Scientist: We have an 88-residue minibinder posed against the prolyl-tRNA editing protein ProX.
Target sequence: MDAYQQVANKLQELGITFDVVEHPPVFTTEQADSYIEGMEGVRTKSMFLTNRKKTQYYLLIMGDKKRLDMDDFKVQVGADRIRMASLDSLAEKMTLSAGTVSPFGLLNNEEKDILVYFDKDIVSEDIMTFHPNTNEKTIFIKSKDLFRFLESIGFTYKFLTLR
Starting binder sequence: MISDKEISEAFSEVMQELMDMAYKHFEKNGPTEKTSKTIMKKAYKLLKKNLGKFPVFTDKVIDQIADEFEEEVDFFFKEFLEDEKEKQ
How does this starting design sit on the target?

Colleague: Two of its helices do most of the work. On helix 1, the binder's I7 and F11 rest against the target's F27, D4 touches P25, and Q16 reaches L87. V56 and F57, in a loop, also cover F27. Helix 3 is strongly acidic and faces basic target residues: E71 pairs with K45, D74 with R67, E79 with R83, D83 with R81, and E86 with R52 and R81. Among these charges, F75 sits against the target's M47, M70 and M84. The structures and the effects discussed here are all computed from models and interface scores; none is measured by experiment. The starting design is our first reference.

Scientist: The first design carries two replacements on helix 3, E71M and D74Y. What happens?

Colleague: It is a poorer predicted binder, so the reference stays. E71 had a salt bridge with the target's K45, and D74 had one with R67. M71 only lies against R67, and Y74 finds no steady contact. E82 gains a salt bridge with K74, but two acids facing basic residues are gone, which probably costs more.

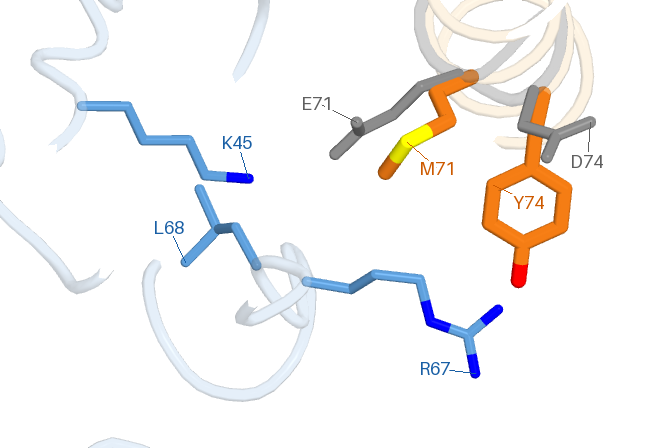
Close-up of E71M and D74Y near the target's K45, R67 and L68, with the old side chain in gray, the new one in orange and target residues in blue. Dashes in these pictures mark polar contacts in a single prediction; the text counts only contacts that most of the models share.

Scientist: Next, E79D and E82D shorten two acids on the same helix. Does the length matter?

Colleague: The modelled interface improves, and both replacements enter the reference. E79 paired with the target's R83; D79 pairs with both R81 and R83, and its backbone also hydrogen-bonds to R81. D82 now lies near D71, a like charge, while the binder's K78 gains a salt bridge with D71. The extra pairing at 79 may explain the gain, though the two changes are not separated.

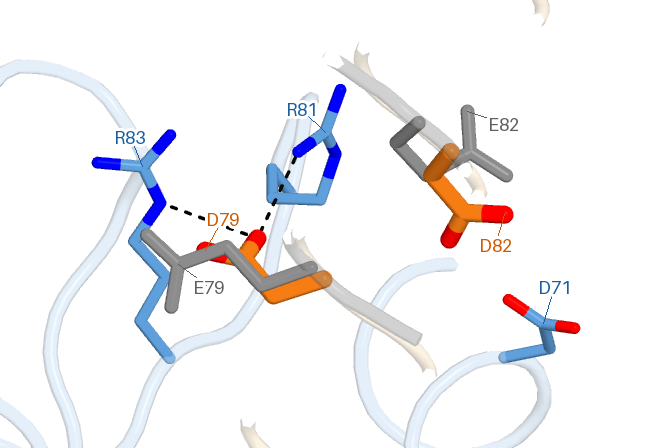
Close-up of E79D and E82D near the target's D71, R81 and R83.

Scientist: Now D4R on helix 1, together with V61A on helix 3. D4 sits close to the target's E136, so is a positive charge welcome?

Colleague: Predicted affinity falls sharply, and the reference is unchanged. The contacts at 4 actually look better: R4 still touches P25 and forms a salt bridge with E136. At 61, valine covered the target's Q31, while the smaller alanine makes only faint contact with T28 and Q31. That lost surface may contribute, but the contacts do not account for so large a drop.

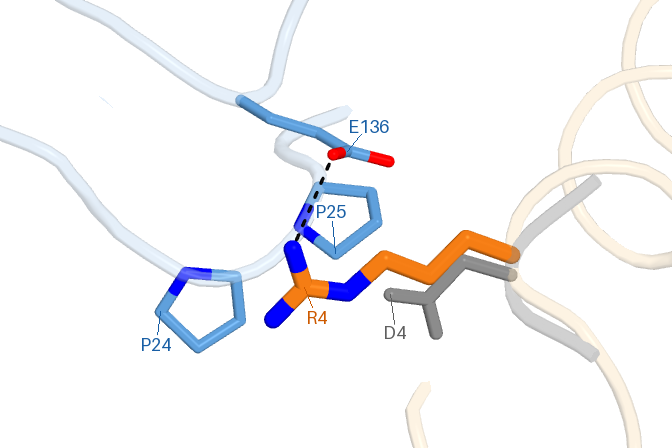
Close-up of D4R near the target's P24, P25 and E136.

Scientist: The next pair is I7L and M19R, both on helix 1. What do they do?

Colleague: Predicted binding is stronger, and the reference takes both. L7 holds F27 more loosely than I7 did, with a light touch on P25. R19 settles against the target's L87, which M19 hardly reached, and I65 now covers T28. The fuller contact at 19 is a plausible source of the gain, but the pair was only tried together.

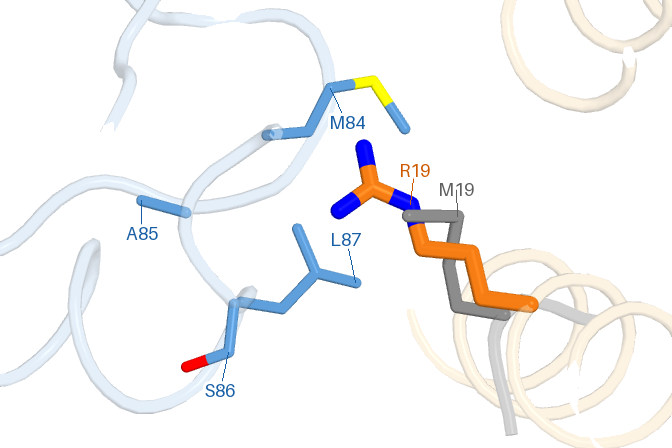
Close-up of M19R near the target's M84, A85, S86 and L87.

Scientist: Then L47F on helix 2 and F75I on helix 3. Can the aromatic ring at 75 be spared?

Colleague: Apparently so: predicted affinity hardly moves, and the reference stays as it is. Residue 47 has no steady target contact in either form. F75 covered M47, M70 and M84; I75 keeps the last two and swaps M47 for R83. Isoleucine is still greasy enough to cover the methionines, which may be why little changes.

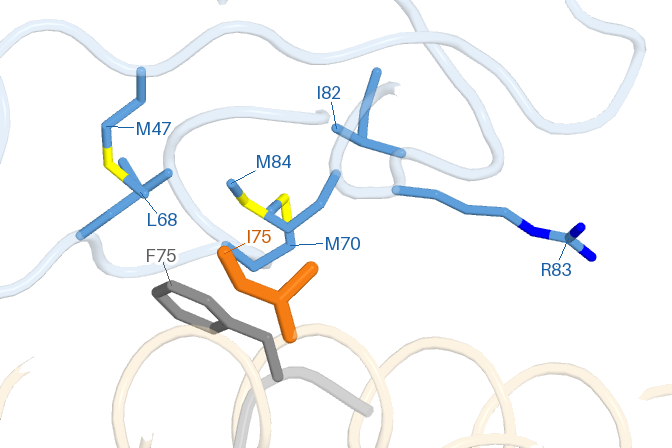
Close-up of F75I near the target's M47, L68, M70, I82, R83 and M84.

Scientist: What about M15I on helix 1 with V61L on helix 3?

Colleague: This design is a better predicted binder, and both replacements join the reference. M15 only grazed the target's L87 and A98, whereas I15 sits firmly against both. L61 still covers Q31, as V61 did. Q64 loses a hydrogen bond to E30. The improved nonpolar contact at 15 probably helps, but the share owed to each replacement is unknown.

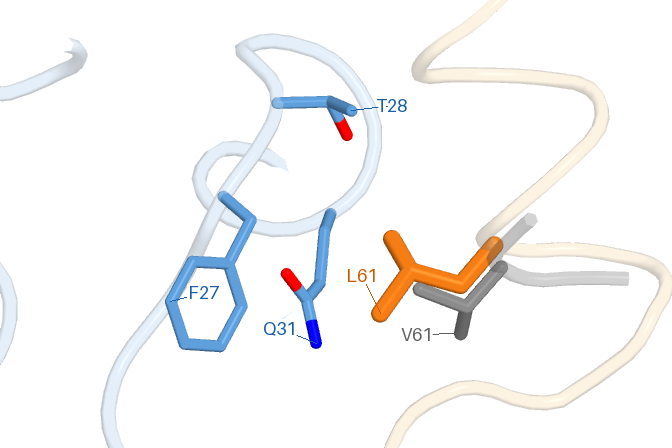
Close-up of V61L near the target's F27, T28 and Q31.

Scientist: Position 75 comes up again, with F75V beside D82V. Does losing an acid hurt here?

Colleague: Predicted binding stays about level, so the reference is kept. V75 still covers the target's M70 and M84 and adds R83, but gives up M47 and L68. V82 loses the salt bridge with R81 yet still lies against it, and it no longer puts a negative charge near D71. Removing that repulsion may offset the lost pairing.

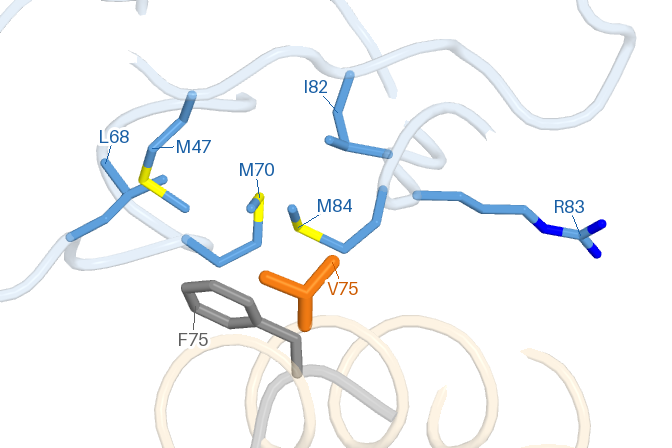
Close-up of F75V near the target's M47, L68, M70, I82, R83 and M84.

Scientist: Now polar side chains go into helix 1: L7N and F11R. How does the target's F27 take them?

Colleague: The modelled interface deteriorates badly, and the reference stands. N7 and R11 both still touch F27, and R11's side chain hydrogen-bonds to F27's backbone. However, contact with A98 is lost at both 11 and 15. Polar and charged groups are probably a poor match for this nonpolar patch.

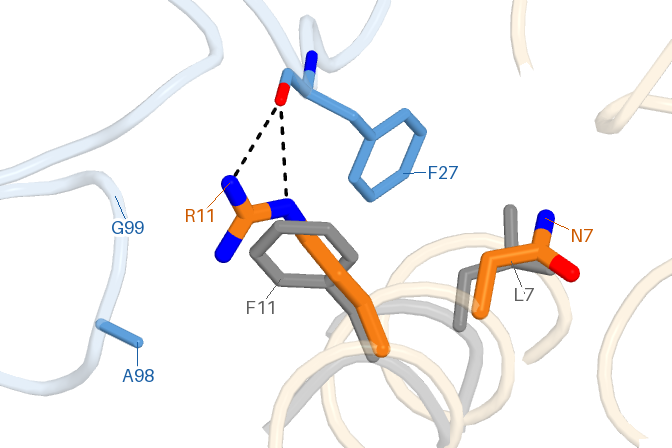
Close-up of F11R and L7N near the target's F27, A98 and G99.

Scientist: D83N and E86K change the charge at the far end of helix 3. What follows?

Colleague: Predicted binding is weaker, and neither replacement is kept. D83 had salt bridges with the target's R81 and R83; N83 has only a hydrogen bond to R81. E86 paired with R52 and R81, while K86 pairs with D80 and brings a like charge close to R81. Less negative charge facing these arginines is a likely cause.

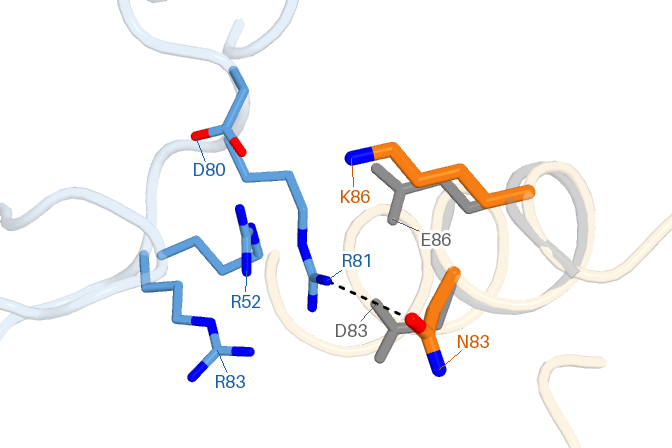
Close-up of E86K and D83N near the target's R52, D80, R81 and R83.

Scientist: And L61F with E68H, both on helix 3?

Colleague: It is a poorer predicted binder, and the reference remains. F61 covers Q31 much as L61 does. E68 touches T28 and hydrogen-bonds to both the side chain and the backbone of T29; H68 keeps T28 but bonds to E30 instead. Losing the T29 bonds may be what hurts, though F61 could also play a part.

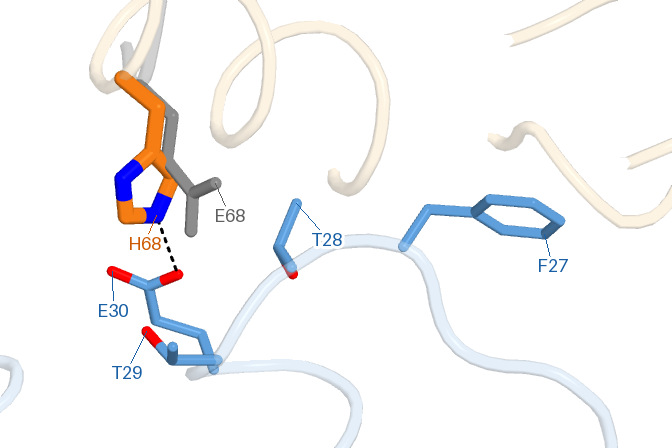
Close-up of E68H near the target's F27, T28, T29 and E30.

Scientist: E72I and K78V both swap a charge for a greasy side chain. Is either charge needed?

Colleague: The prediction shows no real change, so the reference is not updated. I72 only brushes the target's M84, which E72 covered more fully. V78 loses the salt bridge with D71. Q64 gains a hydrogen bond to E30, which may make up some of the difference.

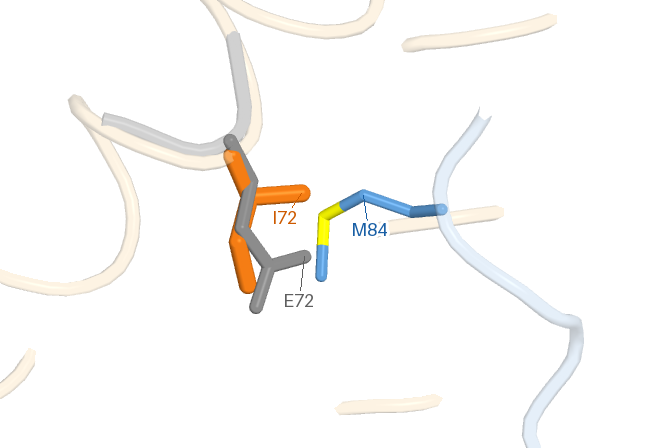
Close-up of E72I near the target's M84.

Scientist: S12F and F57W both add aromatic bulk. Does it find a place?

Colleague: It fits, but predicted affinity is about the same and the reference holds. F12 lies against the target's S97 and A98, which S12 scarcely met, and W57 covers F27 as F57 did. Meanwhile F11 loses A98 and D4 loses E136. The new contact seems to be paid for by its neighbors.

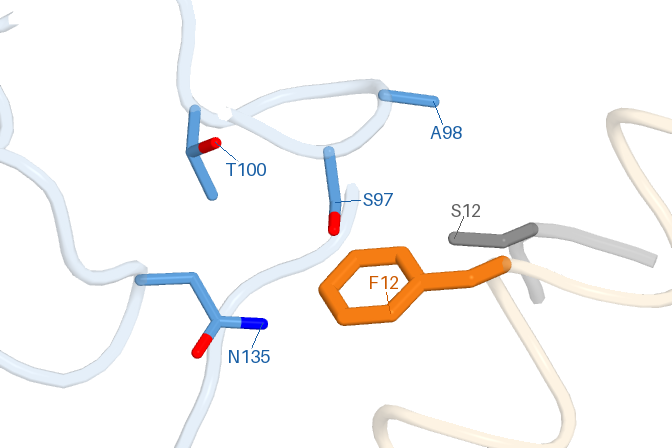
Close-up of S12F near the target's S97, A98, T100 and N135.

Scientist: F11L trims the ring on helix 1, and K78Y comes with it. What does the model say?

Colleague: Predicted affinity drops by a wide margin, leaving the reference in place. L11 keeps F27 but loses A98, and I15 lets go of A98 too. Y78 gives up its salt bridge with D71 and covers M70, while D79's backbone bond to R81 disappears. The smaller side chain at 11 may leave this patch less well filled, but Y78 cannot be cleared of blame.

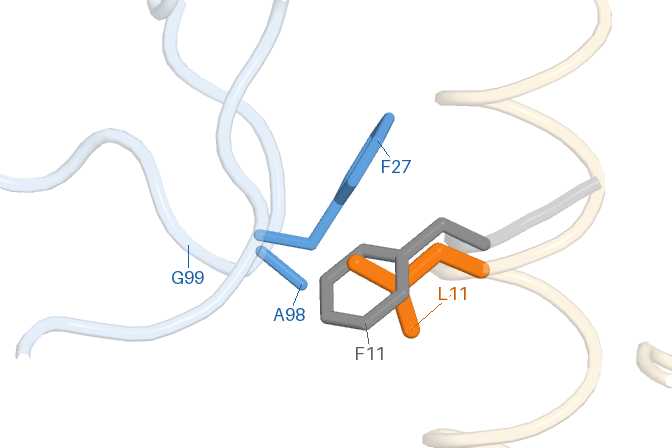
Close-up of F11L near the target's F27, A98 and G99.

Scientist: Then a larger ring at the same place, F11W, with D79W on helix 3?

Colleague: The modelled interface deteriorates, so both are dropped. W11 holds F27 but not A98, and I15 loses A98 as well. W79 spreads over R52, R81, I82 and R83, yet its salt bridges with R81 and R83 are gone. More contact does not seem to replace the lost charge pairing, although W11 may share the cost.

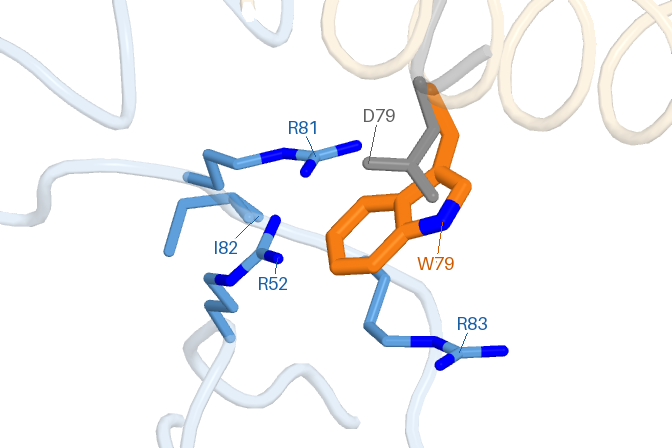
Close-up of D79W near the target's R52, R81, I82 and R83.

Scientist: K78V returns, now with I2L near the start of the chain. Any difference?

Colleague: None to speak of; predicted binding is level, and the reference stays. Residue 2 has no steady target contact before or after. V78 loses the salt bridge with D71 and only grazes M70, D71 and K74, while D82 gains a salt bridge with K74. That new pairing may compensate.

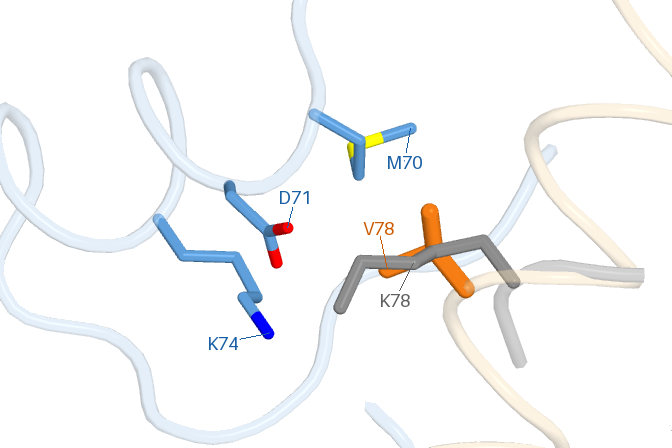
Close-up of K78V near the target's M70, D71 and K74.

Scientist: F11W appears again, this time with E68Y. Do the contacts hold?

Colleague: Largely, yet this is a far poorer predicted binder, and the reference is retained. W11 keeps both F27 and A98 and adds a hydrogen bond to A98's backbone. Y68 touches T28 and E30 and bonds to T29 and E30, but loses E68's bond to T29's backbone. I65 also leaves T28. These contacts do not explain so large a fall.

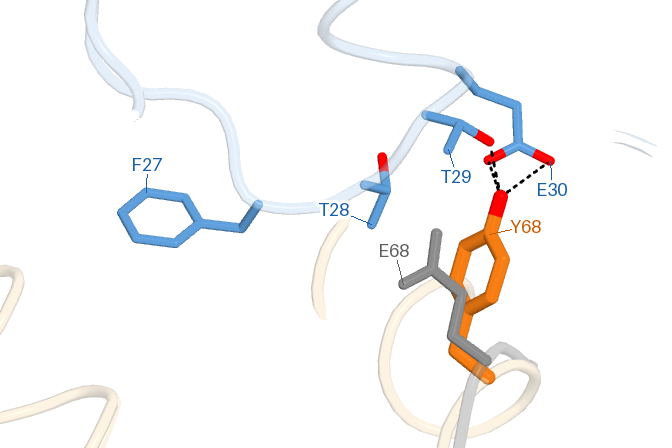
Close-up of E68Y near the target's F27, T28, T29 and E30.

Scientist: And F57S in the loop with L61I on helix 3?

Colleague: Predicted binding is weaker, and the reference is unchanged. F57 covers the target's F27, whereas S57 has no steady contact. I61 still lies against Q31. The loss of an aromatic side chain over F27 is the likelier reason, but the pair does not prove it.

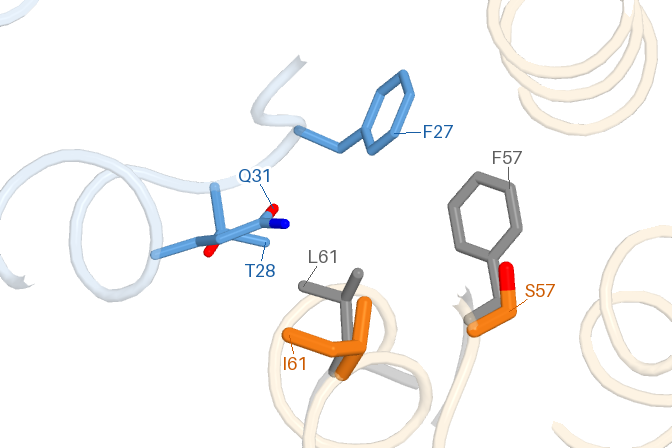
Close-up of L61I and F57S near the target's F27, T28 and Q31.

Scientist: So which design comes out on top?

Colleague: The reference carrying I7L, M15I, M19R, V61L, E79D and E82D. It is a far better predicted binder than the starting design, and its modelled interface is confident.
Final binder sequence: MISDKELSEAFSEVIQELRDMAYKHFEKNGPTEKTSKTIMKKAYKLLKKNLGKFPVFTDKLIDQIADEFEEEVDFFFKDFLDDEKEKQ

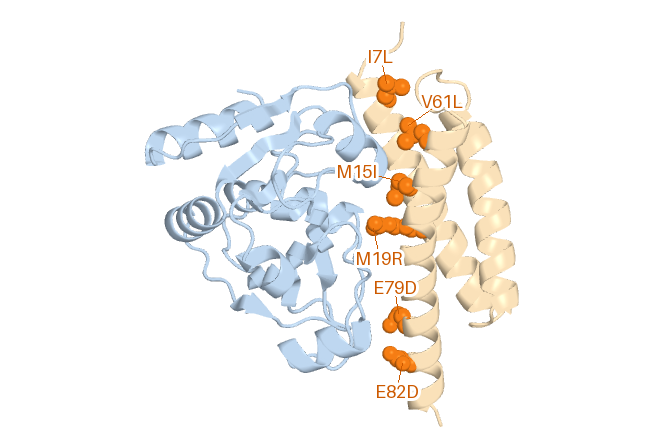
The whole final complex, with the target in pale blue, the binder in pale orange and the side chains that differ from the start as orange spheres.

Scientist: What does this target want from a binder, then?

Colleague: The predictions favor two kinds of surface. Around the target's F27, L87 and A98, helix 1 should be nonpolar: phenylalanine at 11, where leucine, tryptophan and arginine all appear in losing pairs, and isoleucine at 15. R19 can cover L87. An aromatic at 57 suits F27, since tryptophan holds level there and serine sits in a weaker pair.

Facing K45, R52, R67, R81 and R83, helix 3 should stay acidic at 71, 74, 79, 83 and 86. E68 is best left to hold T29, as histidine and tyrosine both come in losing pairs. Leucine is the favored choice at 61, with its own share unproven. Some places are forgiving: 75 accepts isoleucine or valine, 78 accepts valine, and 72 accepts isoleucine.

What to avoid is polar or charged side chains against F27, and lost or reversed negative charge opposite the arginines. Because every design changes two residues at once, these remain leanings, not proofs, and whether any of these designs really binds is unknown.